# A minibinder for an Oenococcus HTH merR-type domain-containing protein

The binder covers a mostly helical surface of its target, an HTH merR-type domain-containing protein from Oenococcus. Hydrophobic side chains lie among charged ones there, beside a strand whose backbone is open to hydrogen bonding.

Target sequence: MRMDEELKSRKVNELVDFQHIIHSMVKDDNVLIGISDLSDATGVSQTQLRYWLEKGYLKSRGTAKKKKFIYGTVFFVRMIKKYQDEGFTLASAVEHTKRHSTMIKAIKKMVFDRLENVQEEEKSTLIDLGVFDPQENKHLFASVTENGTKFELH

The starting binder has 64 residues, forming three helices and a tail: SVEELEAILQFLVDNASEDNKEDVEELQRRAKRKVAAAKSEKEAEGALNAAIITAQLLRMPTYN

Here is the predicted structure of the unmutated complex.
């Protein structure tokens, strides 16, 4: 496969994967995992996970005897573990993880407020971030390529 | 296709959590207006892509 056709194939695969991921994530909200699965996925022992639950650092569903977790809990636990591996205490690791969540929420709000259009092109992705200059009715565009991102006004 | 993307967005609206339902419905309303005003199929698909991506971003867990 030539370079251009490999890029097209990768772009198509990314779109198919994205649509599949969306369906999977919606269905995964109804899928719960047990503490042993959470432990296996994160490398955090079941004993530690139970302690984190007792301290109120994690949310669970199910009964006291059969704790269940939404799949997104994997990401929470992995980030806490990452900070612990970097030398943070558990309380500090949780606090840094929560601080990251606040920053991610701000990025999510920016996307909700500003993202108007995303178009795939052969060598780039064109992203419309909405009105930048209301007097000239110009939009801020991001053109994303493998070599970087350019901002443009149109 | 536009029809396929509209179906995906409708599915996300129908299955949005209570916390995000109003926002996902607003994304759909915005997307419908942009599709109606779109000058090409690619532009219409781009508006729907943005709504779908944003709706899924709202579903991603935060660390609190």

All structures and binding changes here come from a computational model, not from measurement. Each candidate is made from the reference, meaning the best design so far, and compared with it.

## The tail and the helical face

I need a binder at least as good as the starting design. Does T62E clear that bar?

Yes, it is predicted to match it. In the tail, glutamate lies against target K105 as threonine does, while binder L57 loses its backbone hydrogen bond to target K108. The opposite charges bring no evident gain, and the reference stays.

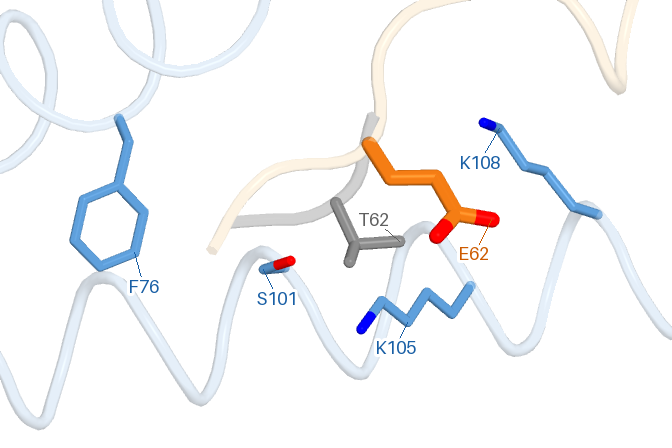
T62E near target K105 and K108, with the old side chain gray, the new one orange and target residues blue. These views use one predicted model apiece and draw its polar contacts as dashes; the text follows the consensus of the predictions, so the two can differ.

Is F11L+I53V+T54E a stronger binder?

No, it is predicted to be far weaker, and has no reliable pose. In the reference, F11 on helix 1 meets target H23 and V26. On helix 3, I53 meets target V118, and T54 meets target V111 and F112. Smaller side chains and a charge on that hydrophobic patch could each contribute.

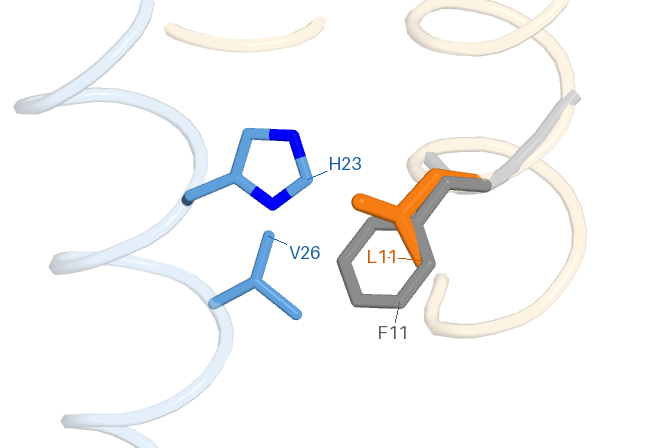
F11L laid onto the reference pose, beside target H23 and V26.

Should I worry about what L27M+L58V+R59H does to binding?

Yes, binding is predicted to worsen greatly, with no dependable placement. Binder L27 on helix 2 and L58 on helix 3 originally rest on target F112, while binder R59 forms a salt bridge with target D29. Both sites change, so no single mutation can be blamed.

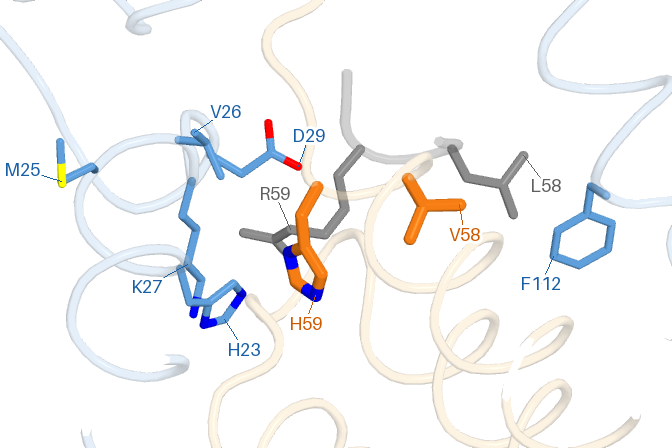
R59H and L58V with target M25, V26, D29 and F112.

How does predicted affinity change with L57Q?

It falls. Glutamine keeps this helix 3 position's backbone hydrogen bond to target K108, but gives up leucine's packing against target K108 and V111. Binder N49 and A50 also lose contacts with the target strand. A polar amide probably suits this spot less well than leucine.

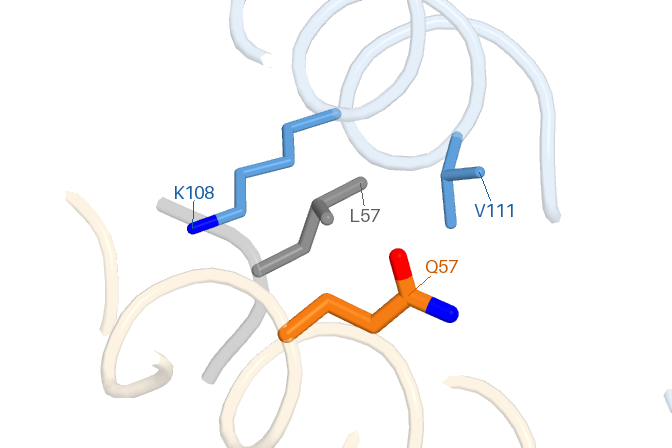
L57Q beside target K108 and V111.

## Helix 1 and the other contact segments

Is binding enhanced by E4R+F11Y+Y63L?

Yes, predicted binding improves, and this candidate becomes the reference. On helix 1, R4 reaches target F18 where glutamate had no steady partner, and Y11 adds target I22 to its contacts. In the tail, L63 keeps target F76, adds target T97 and K98, and hydrogen-bonds through its backbone to target S101.

The wider coverage may outweigh two losses: binder L57's bond to target K108 and binder L58's packing on target F112. The mutations' separate shares are unresolved here.

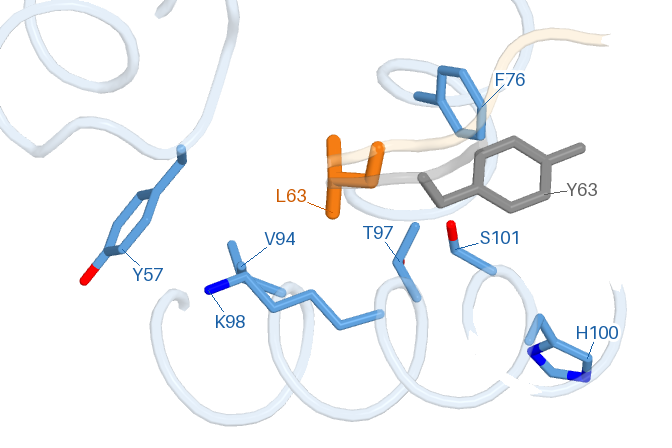
Y63L among target F76, T97, K98 and S101.

True or false: compared with the reference, A55I changes binding very little?

True, as modelled. Neither side chain at this helix 3 position steadily touches the target, although binder L58 loses a backbone hydrogen bond to target K108. The reference stays.

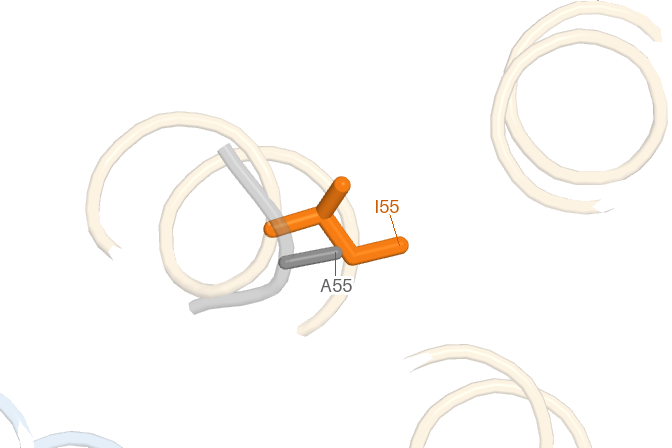
A55I, with no target residue close enough to be drawn.

Is Y11F at least as good as the reference?

Yes, it is predicted to be level with it. Phenylalanine keeps target I22 and V26 but loses target H23, so the hydroxyl seems dispensable. This suggests that F11Y alone does not explain the earlier gain. The reference retains Y11.

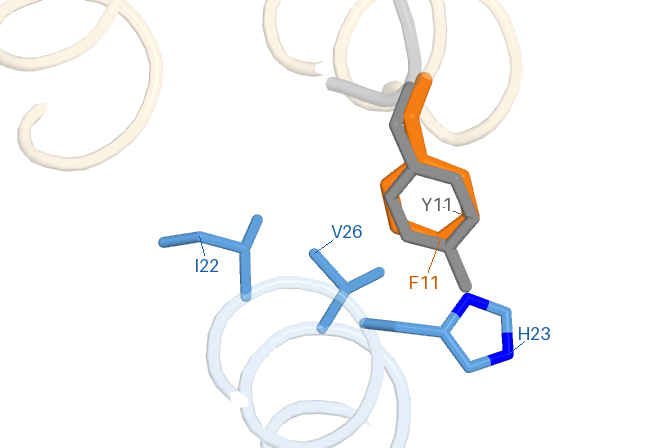
Y11F beside target I22, H23 and V26.

## Helix 3 and its neighbours

Does D23G+A50I make a stronger binder?

No, predicted binding is much weaker, and the pose is uncertain. In the reference, D23 on helix 2 lies on target F112, and A50 on helix 3 fits against target L115, E116 and N117. Isoleucine may crowd the strand, and glycine may loosen helix 2.

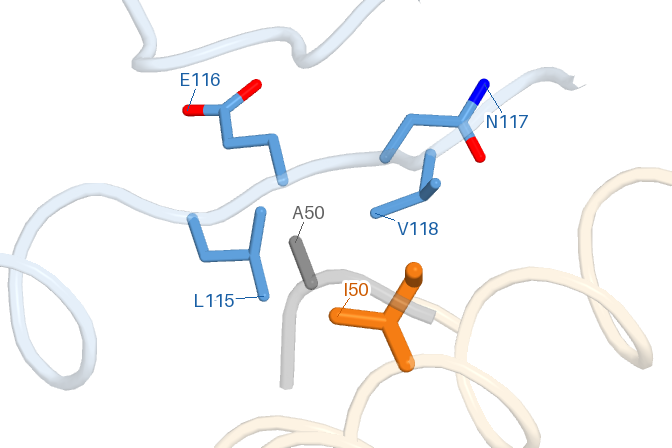
A50I with target L115, E116, N117 and V118.

Is R59M+T62E anything to worry about?

No, it is expected to enhance binding, and both mutations are carried forward. At the end of helix 3, M59 gives up the salt bridge to target D29 and lies against target M25 and D29. Binder position 62 moves from target K105 to target F75.

The pose shifts as well: binder N15 and S17 gain hydrogen bonds to target N30 and D29 respectively, while binder L58 and M60 lose theirs to target K108. Removing arginine may free the aspartate for new partners. T62E alone is neutral in the starting design, but its share here is unknown.

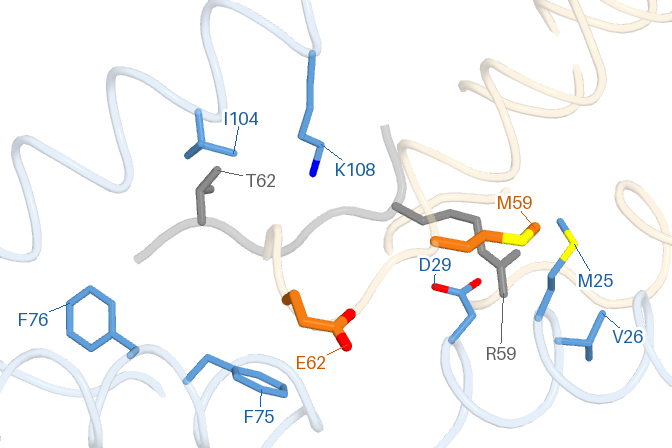
R59M and T62E with target M25, D29, F75 and K108.

What happens to predicted affinity with A55I in this reference?

It rises, and the mutation is kept. Alanine has no steady target contact, and isoleucine only grazes target M25, which hardly explains the gain. Given its earlier neutral result, the mutation's effect appears to depend on the surrounding sequence or pose.

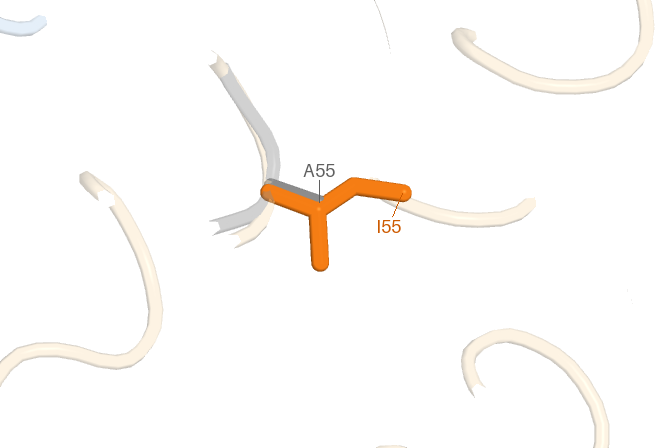
A55I, with no target residue within drawing distance.

## The first loop and the strand edge

Does S17A enhance binding?

No, predicted binding is greatly diminished. In the loop after helix 1, serine hydrogen-bonds to target D29 through both side chain and backbone, whereas alanine merely brushes target V26. Binder N15 and N20 also lose their bonds to target N30 and D29. The hydroxyl probably anchors this polar network, and new contacts around the tail do not compensate.

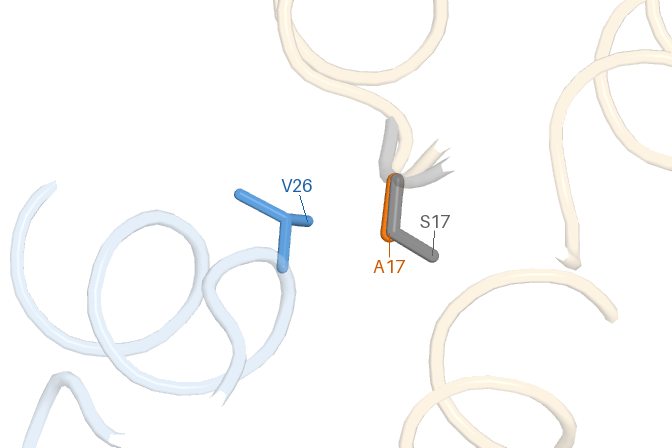
S17A near target V26, with the old binder laid onto the new pose.

True or false: E43P leaves binding nearly unchanged?

True, according to the prediction, so the reference stays. Both residues make a backbone hydrogen bond to target N117. The side chain seems to matter little, and proline is often tolerated near the start of a helix, as here in helix 3.

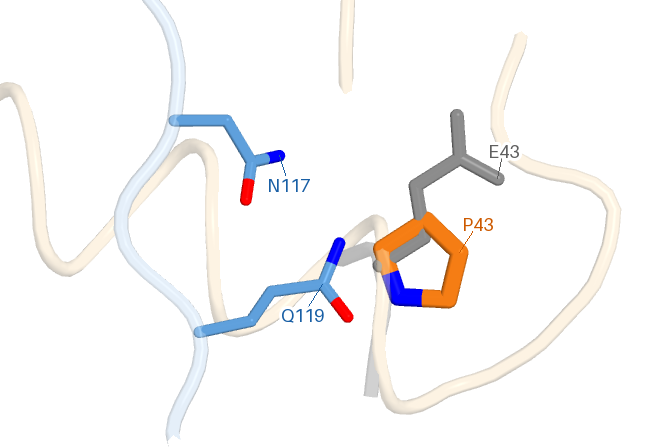
E43P beside target N117 and Q119.

## The tail and the central patch

I need to at least match the reference. Does L63M manage that?

No, it is predicted to fall far short. Leucine rests on target I104 and makes a backbone hydrogen bond to target K108. Methionine keeps the packing and reaches target M79, but the bond disappears, and binder P61 leaves target D28. The longer side chain may draw the tail out of position.

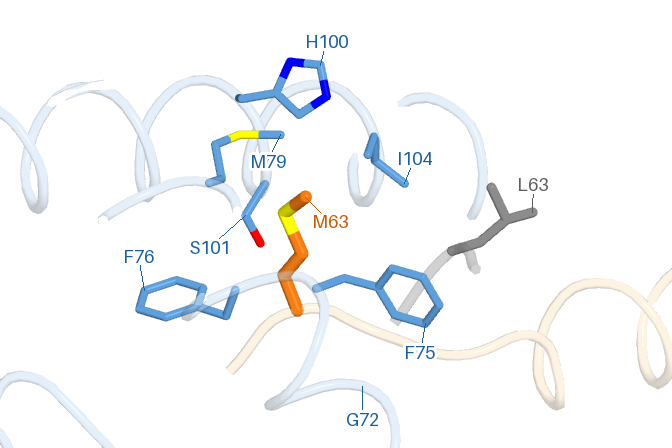
L63M near target F75, M79 and I104, with the old binder laid onto the new pose.

Is A16Y+T54W+N64L a stronger binder?

No, it is modelled as far weaker and cannot be placed reliably. In the reference, loop residue A16 skims target D29 and N30, T54 sits on target V111 and F112, and terminal N64 hydrogen-bonds to target K108. The large rings may not fit, and leucine's side chain cannot hydrogen-bond, but these effects are not separated.

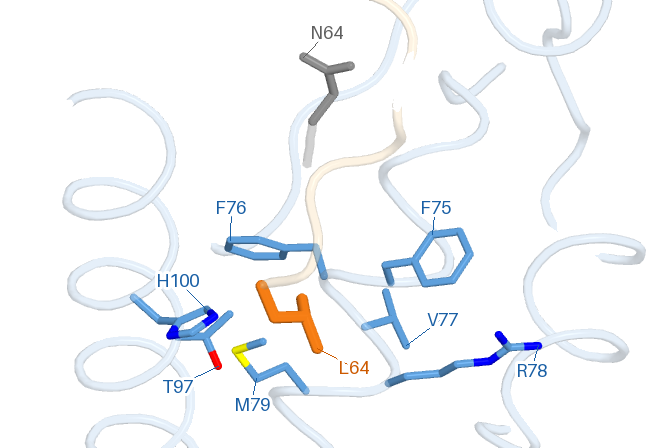
N64L laid onto the reference pose, near target F75, F76, M79 and H100.

Should P61L+E62D concern me?

Yes, binding is predicted to worsen. Binder P61 nestles against target D28, Y71 and F75, whereas leucine moves to target I104 and K108. Binder position 62 trades target F75 for target I70. Despite some new contacts, binder L12 and N15 lose their hold on target I22, V26 and N30. Proline's rigidity or glutamate's reach may help maintain the pose.

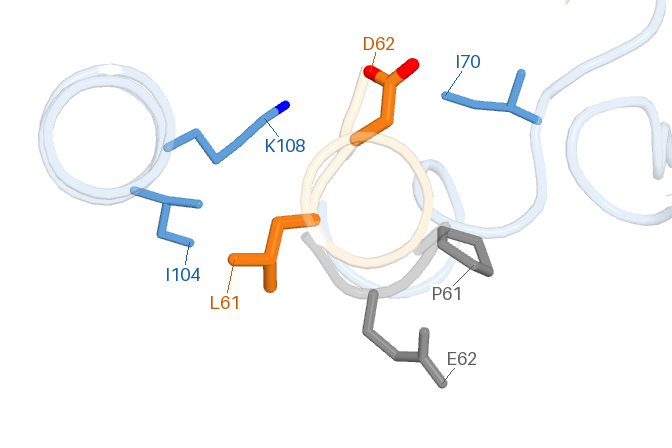
P61L and E62D with target I70, I104 and K108, the old binder laid onto the new pose.

How does R4Y+L12F+A50Q affect predicted affinity?

It falls steeply, and no trustworthy pose emerges. In this reference, R4 has no steady partner, L12 touches target I22, and A50 sits against target L115, E116 and N117. Added bulk at either contacting position is a plausible cause.

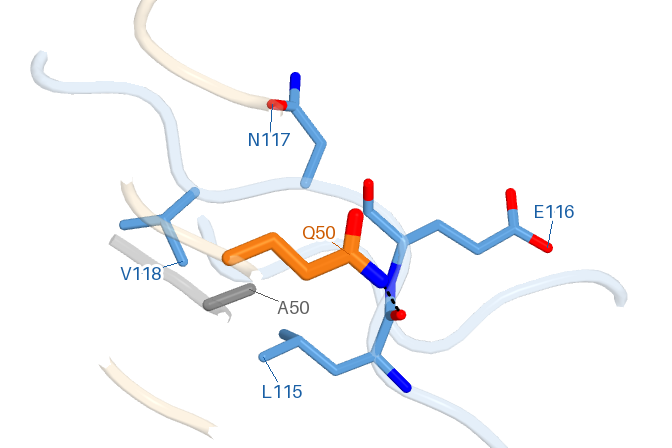
A50Q with target L115, E116, N117 and V118.

## The whole interface

The best design carries E4R+F11Y+A55I+R59M+T62E+Y63L and is predicted to bind far better than the start, with a confidently modelled interface.

Final sequence: SVERLEAILQYLVDNASEDNKEDVEELQRRAKRKVAAAKSEKEAEGALNAAIITIQLLMMPELN

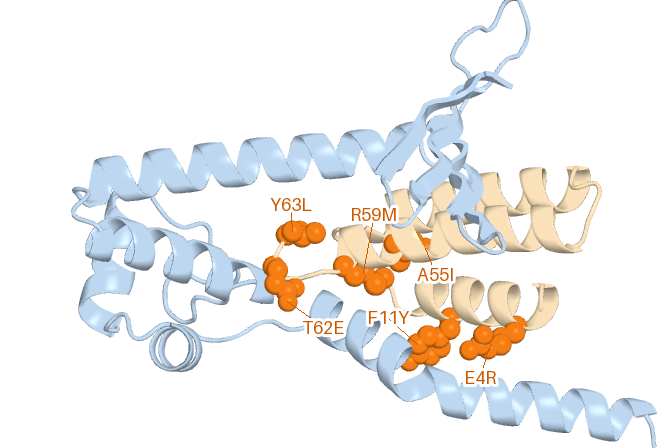
The final complex, with the target pale blue, the binder pale orange and side chains that differ from the start as orange spheres.

What does this target want from a binder?

The predictions favor hydrophobic cover for its helices: tyrosine or phenylalanine at binder position 11 against target I22 and V26, binder L27 on target F112, and binder L57 on target K108 and V111. Compact binder residues G46, A50 and T54 line the target strand and adjoining patch.

Around target D29, they favor hydrogen bonds from binder S17 and N20, with binder M59 alongside. In the tail they favor P61 and E62 against target F75, and L63 against target I104.

They argue against removing the binder's hydroxyl at 17, or placing glutamine at 57 or methionine at 63. Bulk at 50 and bulk or charge at 54 also look risky, though that evidence comes only from combined mutations.